User: The target is small ribosomal subunit protein bS20 from a Gemmatimonadota bacterium: MPKMKSAKKSLRKSYEQRDRNKHITSTMRSAIKQVREAADATGGQEALARAISVIDVSQKKGVIHKNTASRYKSRLTHFVRGLG
The starting binder is a nanobody, and both chains are numbered straight through from 1: QVQLQESGGGLVQAGDSLRLSCAASGRTSSILYIGWFRQAPGKEREFVAGIHMRRPITHYADFVKGRFTISRDNVKNTVYLQMNSLKPEDTAVYYCAAILRGGRISDESSYAYWGQGTQVTVSS

The predicted pose of the binder on its target:
Amino acid sequence: MPKMKSAKKSLRKSYEQRDRNKHITSTMRSAIKQVREAADATGGQEALARAISVIDVSQKKGVIHKNTASRYKSRLTHFVRGLG
Amino acid sequence: QVQLQESGGGLVQAGDSLRLSCAASGRTSSILYIGWFRQAPGKEREFVAGIHMRRPITHYADFVKGRFTISRDNVKNTVYLQMNSLKPEDTAVYYCAAILRGGRISDESSYAYWGQGTQVTVSS
Repeated sequence: MPKMKSAKKSLRKSYEQRDRNKHITSTMRSAIKQVREAADATGGQEALARAISVIDVSQKKGVIHKNTASRYKSRLTHFVRGLG
Repeated sequence: QVQLQESGGGLVQAGDSLRLSCAASGRTSSILYIGWFRQAPGKEREFVAGIHMRRPITHYADFVKGRFTISRDNVKNTVYLQMNSLKPEDTAVYYCAAILRGGRISDESSYAYWGQGTQVTVSS
């Protein structure tokens, strides 16, 4: 029954991918929060640059769709412009 | 120099409402953001709510859950924290504090000026 070992390995990989996706999502949400908590435009621009990078990584890894990534970046950019 | 003075604290029963005031004086036009923090005995000081003085932007800690509302009166240079549905867990010294530039609104180190605090006590 060699396929029993292959199915168990496949299930473990699925759990590991889910854990990585949770980590990526948490990192992205934290970066977005830091933008929204910036008190002025200077700090906002710095946080925005980091958030854009994290969002782009999340899109590249398939955690979010490209349309979602674009929407997040647009909303955060407008927020930071409103600080200045 | 900026000076902040809290008022409106007191002893109330659970379910009651209370309004705190933070009166700012001195170079008030330099204030970017006013935040409220609270500290219960034996606990770290925590962000409660805050308001931007130049933009229509407010923030609330998650534990507020819509019970508190922050507002400002720019003529009086005063910020208000309306606290409704008070719980014993809300018992703390409440401080207002001001950011002049930079930082993050939930980070204590971003606040350059602090009031002396007003005690709020909520009995069951």
The structures here are computed, and so are the effects on binding, none of which has been tested by experiment. The first step makes three swaps together: L32I in CDR1, and R104Y and I105F in CDR3. How does the trio fare?

Expert: It is a predicted loss, so the starting design remains the parent sequence. In the parent, L32 and I105 both rest against the target's A39, while R104 lies along Q34. I32 keeps A39 and reaches D40, and Y104 spreads over Q34, E37 and A38. F105 keeps its backbone pairing with E37 but no longer touches A39, and the binder's H59 loses its hydrogen bond to the backbone of R36. Those two losses may outweigh the added contact, but the swaps came together, so none can be blamed alone.

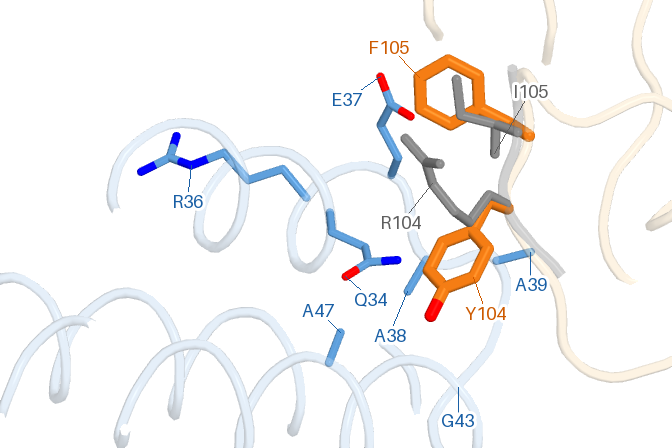
R104Y and I105F, with the old side chains in gray, the new ones in orange and target residues including Q34, E37 and A39 in blue. In every panel, a dashed line is a polar contact in that particular model; the text counts only contacts that most of the models share.

User: What if I105 in CDR3 takes a larger aromatic ring on its own, I105W?

Expert: I105W is predicted to be strongly harmful here, and the parent sequence stays. I105 pairs with E37 backbone to backbone and lays its side chain on E37 and A39. For W105 the model finds no dependable placement, so neither interaction can be counted on. A likely reason is size: tryptophan is much bulkier than isoleucine, and the surroundings may not accommodate it.

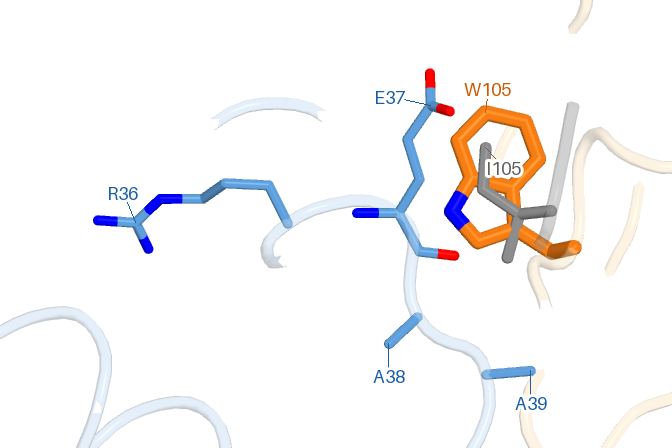
I105W beside the target's R36, E37, A38 and A39.

User: The next step pairs a CDR2 swap, R55I, with two in CDR3, G102Y and G103D. What happens?

Expert: The combination is computed to be highly unfavorable, and it is dropped. In the parent sequence, the side chain of R55 hydrogen-bonds to the backbone of the target's G82. G102 and G103 use their own backbones to bond with D40 and A39. None of the three replacements settles into a trustworthy position. Isoleucine cannot make arginine's side-chain hydrogen bond, and both glycines gain side chains where there were none, but the step doesn't show which swap costs most.

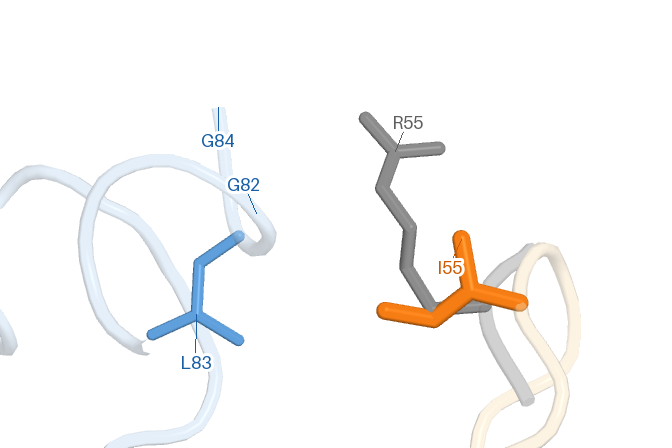
R55I laid onto the earlier design's pose, near the target's G82, L83 and G84.

User: Now I105W returns in company, with L32S in CDR1 and S106R next to it in CDR3. Does the set do any better than the parent sequence?

Expert: Yes, a predicted gain, and all three swaps carry forward. S32 gives up A39 but hydrogen-bonds to D40. W105 now has a clear position: it keeps the backbone pairing with E37, adds a side-chain hydrogen bond to that residue's backbone, and covers E37 and A39. R106 turns a hydrogen bond with E37 into a salt bridge. Elsewhere, R101 reaches T42 and R104 reaches E37, though H59 loses its bond to R36. Opposite charges meeting at E37 probably help. Since W105 alone looked so poor, its value seems to depend on its companions, but which one matters is unresolved.

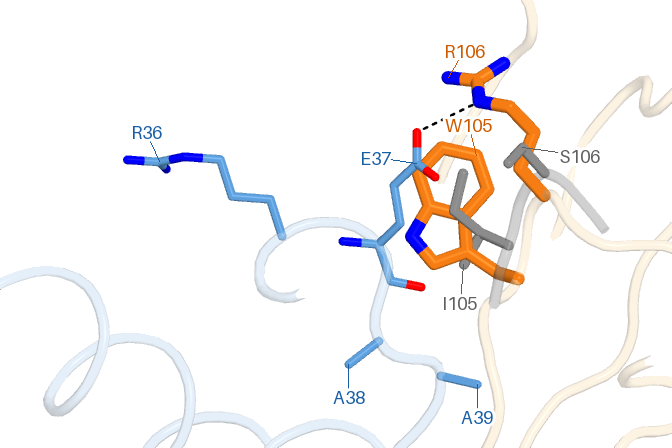
I105W and S106R around the target's R36, E37, A38 and A39.

User: Back in CDR2, how about R55L?

Expert: R55L is predicted to be deleterious, so R55 stays. In the new parent sequence, R55 lies against the target's L83 and G84, and its side chain hydrogen-bonds to the backbone of G84. L55 holds on to L83 only. The simplest inference is that a greasy side chain can replace the contact but not the hydrogen bond.

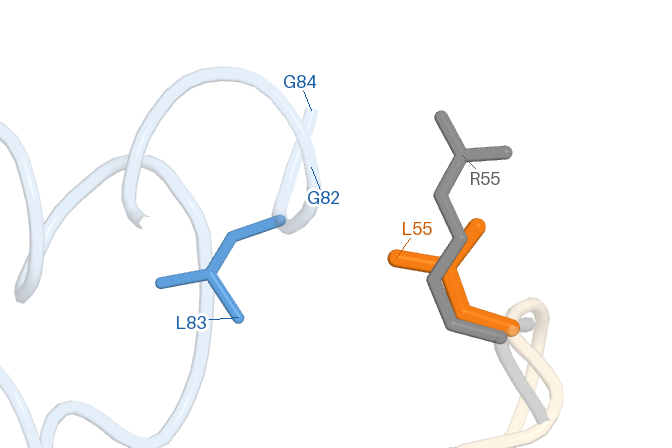
R55L near the target's G82, L83 and G84.

User: Another trio: R55N in CDR2, with I99L and W105R in CDR3. What is the verdict?

Expert: A large predicted loss, and the parent sequence is unchanged. Before the step, R55 holds L83 and G84, I99 touches A39, and W105 both bonds to E37 and covers E37 and A39. Afterwards none of the three new side chains has a reliable modeled position. Replacing W105 removes a broad aromatic surface, which may well hurt, but the three effects can't be separated.

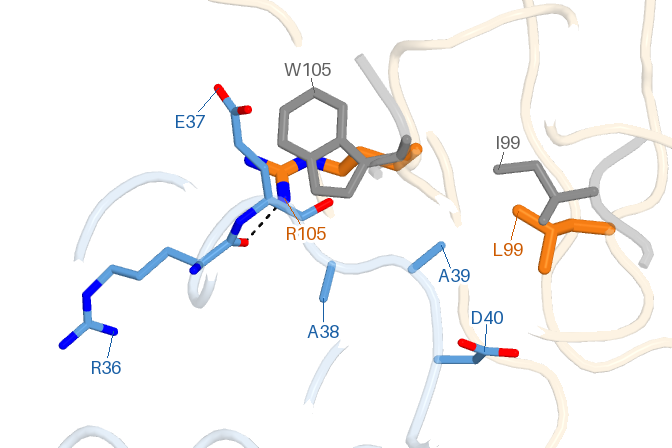
W105R and I99L among target residues including E37, A39 and D40.

User: What about A112N, near the end of CDR3?

Expert: It is predicted to be beneficial, and N112 joins the parent sequence. The contacts don't say why: neither A112 nor N112 has a lasting contact with the target. The swap trades a small nonpolar side chain for a polar one, and any benefit may be indirect, perhaps through the loop itself. That is a guess.

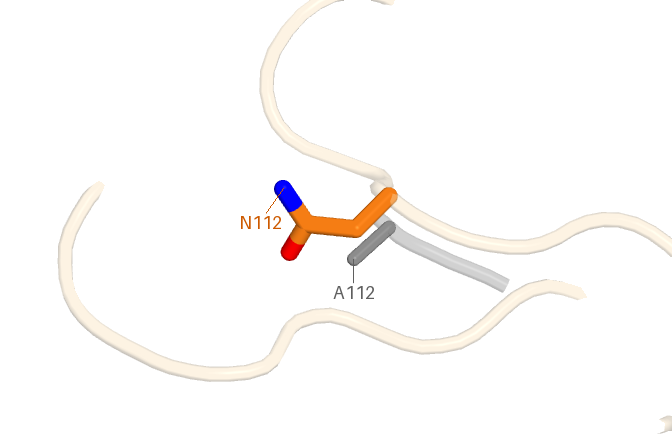
A112N, with no target residue close enough to be drawn.

User: In CDR1, Y33 lies against the target's A39. What does Y33L do?

Expert: Y33L is computed to be unfavorable, and Y33 is kept. L33 still touches A39, and there are even new interactions: H52 reaches A39 and hydrogen-bonds to its backbone, while W105 bonds to the backbone of R36. Against that, W105 loses its own contact with A39. Leucine lacks tyrosine's aromatic ring, so it may cover this patch less well.

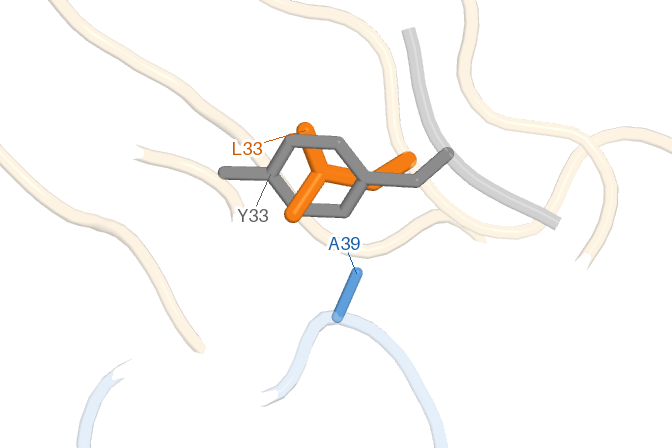
Y33L beside the target's A39.

User: And L100A in CDR3?

Expert: That is a large predicted loss, so L100 remains. The result is bigger than the contacts would suggest, because L100 only grazes the target's D40. A100 has no dependable modeled position. Alanine has less nonpolar bulk, and L100 may matter more for supporting the loop than for touching the target, though the contacts can't confirm that.

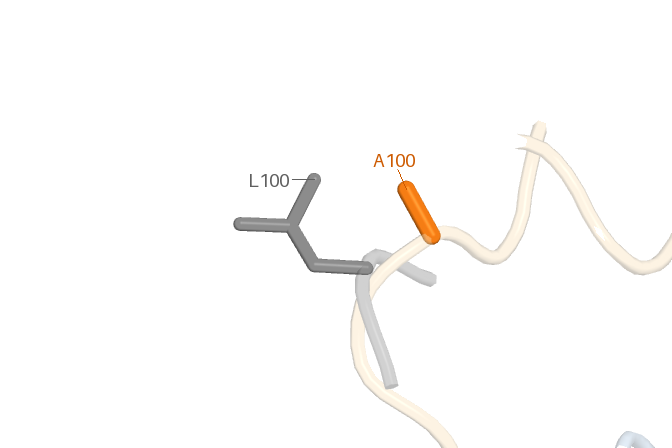
L100A, with no target residue close enough to be drawn.

User: Next comes G103S, a small change in the middle of CDR3. Is it tolerated?

Expert: No, it is predicted to be severely harmful, and the parent sequence keeps G103. This glycine pairs with the target's A39, backbone to backbone. With S103, the model no longer gives a trustworthy arrangement there. Even a small side chain may be too much where the two chains run this close.

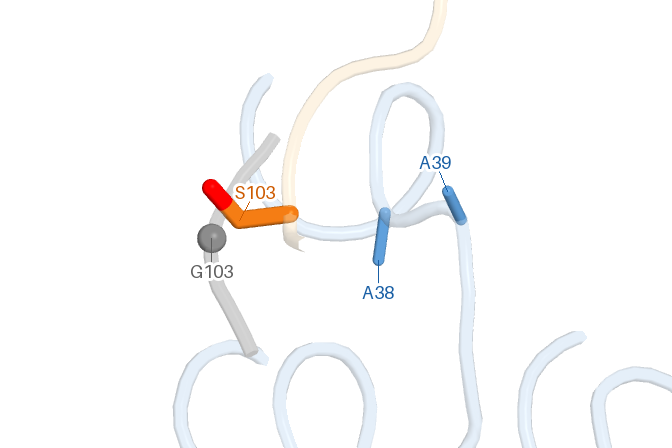
G103S next to the target's A38 and A39.

User: Position 33 again, now with a short polar side chain: Y33T?

Expert: It is computed to be very unfavorable, and Y33 stays. The tyrosine's contact with A39 has no reliable substitute in T33. Threonine is smaller than leucine as well as lacking the ring, which fits with its larger predicted loss.

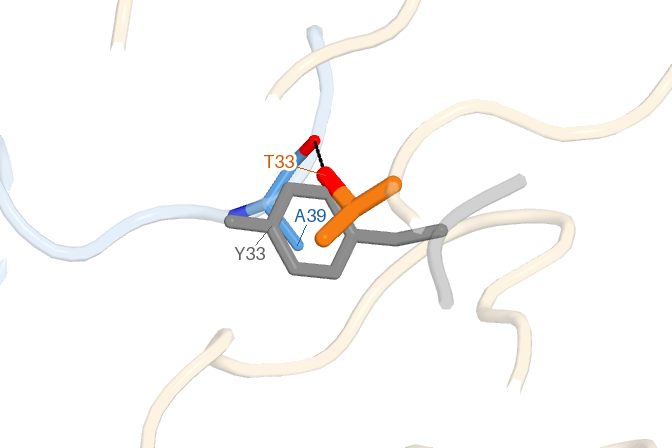
Y33T beside the target's A39.

User: S32 in CDR1 hydrogen-bonds to the target's D40, which is acidic. Would a positive charge work there, as S32K?

Expert: S32K is predicted to be strongly deleterious, so S32 remains. K32 still lies against D40, but the hydrogen bond disappears and no salt bridge appears in its place. Nearby, Y33 loses A39, although H52 picks it up. Opposite charges alone are evidently not enough in the model. The longer side chain may disturb its neighbors.

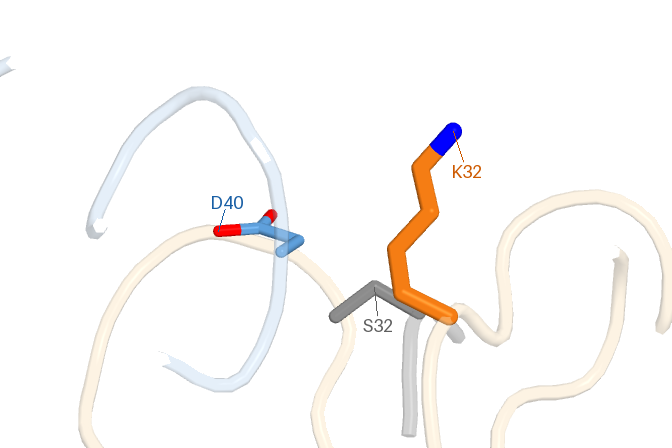
S32K beside the target's D40.

User: R106 in CDR3 forms a salt bridge with the target's E37. What does R106Y do?

Expert: It brings a large predicted loss, and R106 is retained. Y106 has no dependable modeled position. Tyrosine is uncharged at neutral pH, so it cannot replace the salt bridge to the acidic E37, which is the likeliest reason.

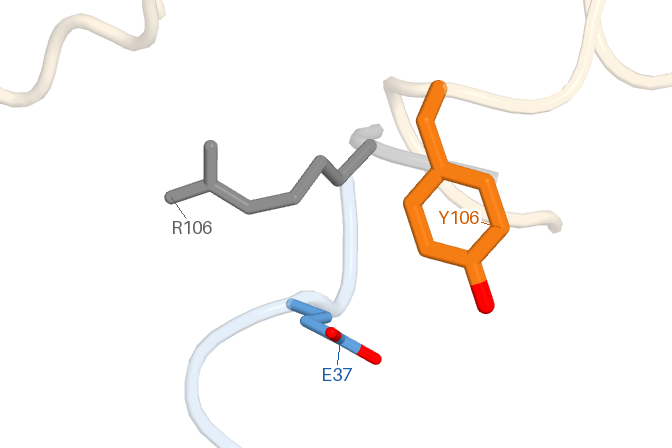
R106Y beside the target's E37.

User: Three swaps at once: Y33S in CDR1, I57V in CDR2 and G103S in CDR3. How do they do?

Expert: Together they are predicted to be very harmful, and the parent sequence stands. Y33 touches A39, I57 rests on L83, and G103 pairs with the backbone of A39. None of the replacements has a reliable position. The setback agrees with the earlier steps at 33 and 103, but I57V, a mild trimming of a nonpolar side chain, can't be judged from this set.

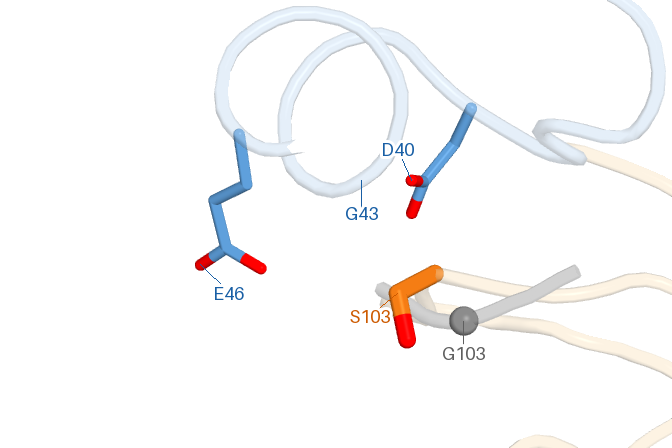
G103S with the target's D40, G43 and E46.

User: H52 in CDR2 makes only glancing contact with the target's A39, D40 and L83. What about H52N?

Expert: H52N is a predicted gain, and N52 enters the parent sequence. The side chain of N52 hydrogen-bonds to the backbone of A39, while I99 gives up its contact with that residue. A compact, polar amide seems to suit this spot, and the new bond may be worth more than the lost contact.

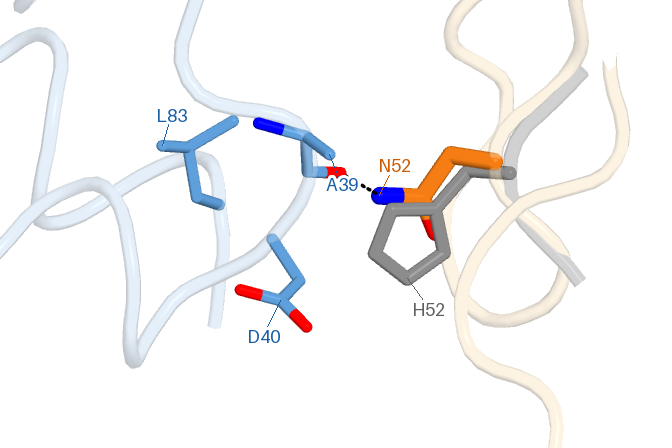
H52N near the target's A39, D40 and L83.

User: R101 in CDR3 rests on the target's T42. Does R101K change anything?

Expert: Hardly: it is predicted to be neutral, and the parent sequence keeps R101. K101 rests on T42 just as the arginine did. Both side chains are long and positively charged, which probably explains why they are interchangeable here.

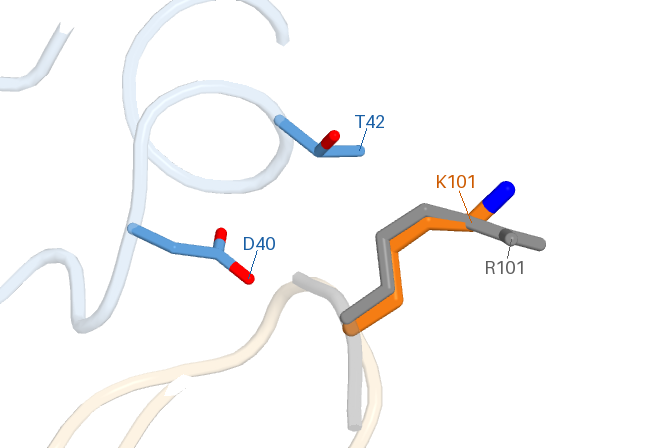
R101K beside the target's D40 and T42.

User: And G102D, where the glycine's backbone hydrogen-bonds to the target's D40?

Expert: This is computed to be highly unfavorable, and G102 stays. The backbone bond to D40 survives, but the new negative charge sits close to the target's E46, which is also negative. S32 loses its contacts with D40, and R101 comes away from T42. Repulsion between like charges is a reasonable explanation.

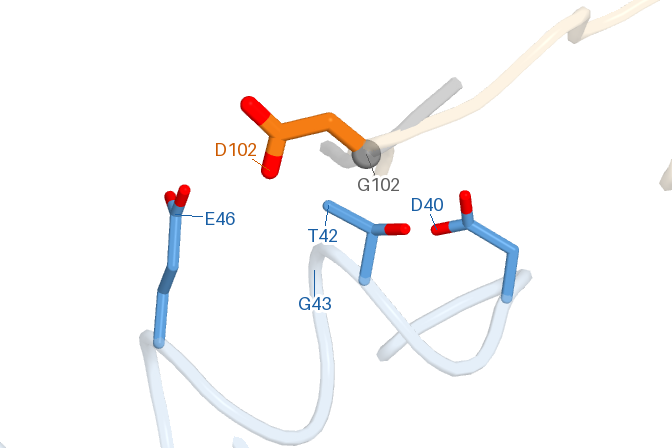
G102D among the target's D40, T42, G43 and E46.

User: Which sequence is the overall best, then?

Expert: The parent sequence after H52N, which carries L32S, H52N, I105W, S106R and A112N. It is predicted to be far better than the starting design: QVQLQESGGGLVQAGDSLRLSCAASGRTSSISYIGWFRQAPGKEREFVAGINMRRPITHYADFVKGRFTISRDNVKNTVYLQMNSLKPEDTAVYYCAAILRGGRWRDESSYNYWGQGTQVTVSS

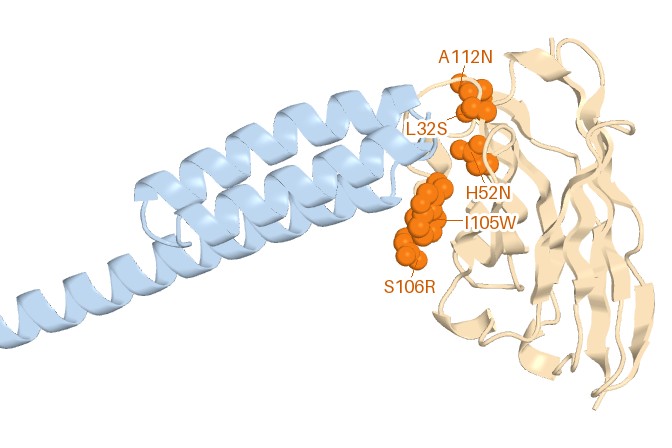
The whole final complex, with the target in pale blue, the binder in pale orange and the side chains that differ from the start as orange spheres.

User: What does this target want from a binder?

Expert: The predictions favor a CDR3 that runs along the target's E37, A38, A39 and D40, with CDR1 and CDR2 closing in around A39 and D40.

Around the acidic E37, they favor positive charge. In the final model, R104 and R106 both form salt bridges with it. R106 is favored over tyrosine; R104 was replaced only within a group, so its own worth is less certain. Between them, W105 covers E37 and A39 and bonds to E37, but tryptophan looked good only alongside S32 and R106, and poor by itself in the starting design.

Keep glycine at 102 and 103, where the backbone bonds to D40 and A39. Serine at 103 and aspartate at 102 are each predicted to cost a great deal. More generally, avoid adding negative charge near D40 and E46.

At 33, keep the tyrosine against A39: leucine is predicted to be worse, and threonine much worse. At 32, a small polar serine that bonds to D40 is favored over lysine, despite lysine's opposite charge. At 52, asparagine is favored over histidine, with its side chain bonding to the backbone of A39. At 101, a long positive side chain near T42 suffices, arginine or lysine.

Other preferences rest on thinner explanations. R55 is favored over leucine, although it isn't among the main contacts of the final model. L100 is favored over alanine, and N112 over alanine, for reasons the contacts don't reveal. So a residue that scarcely meets the target can still matter, and a swap that fails alone may deserve another try with different neighbors.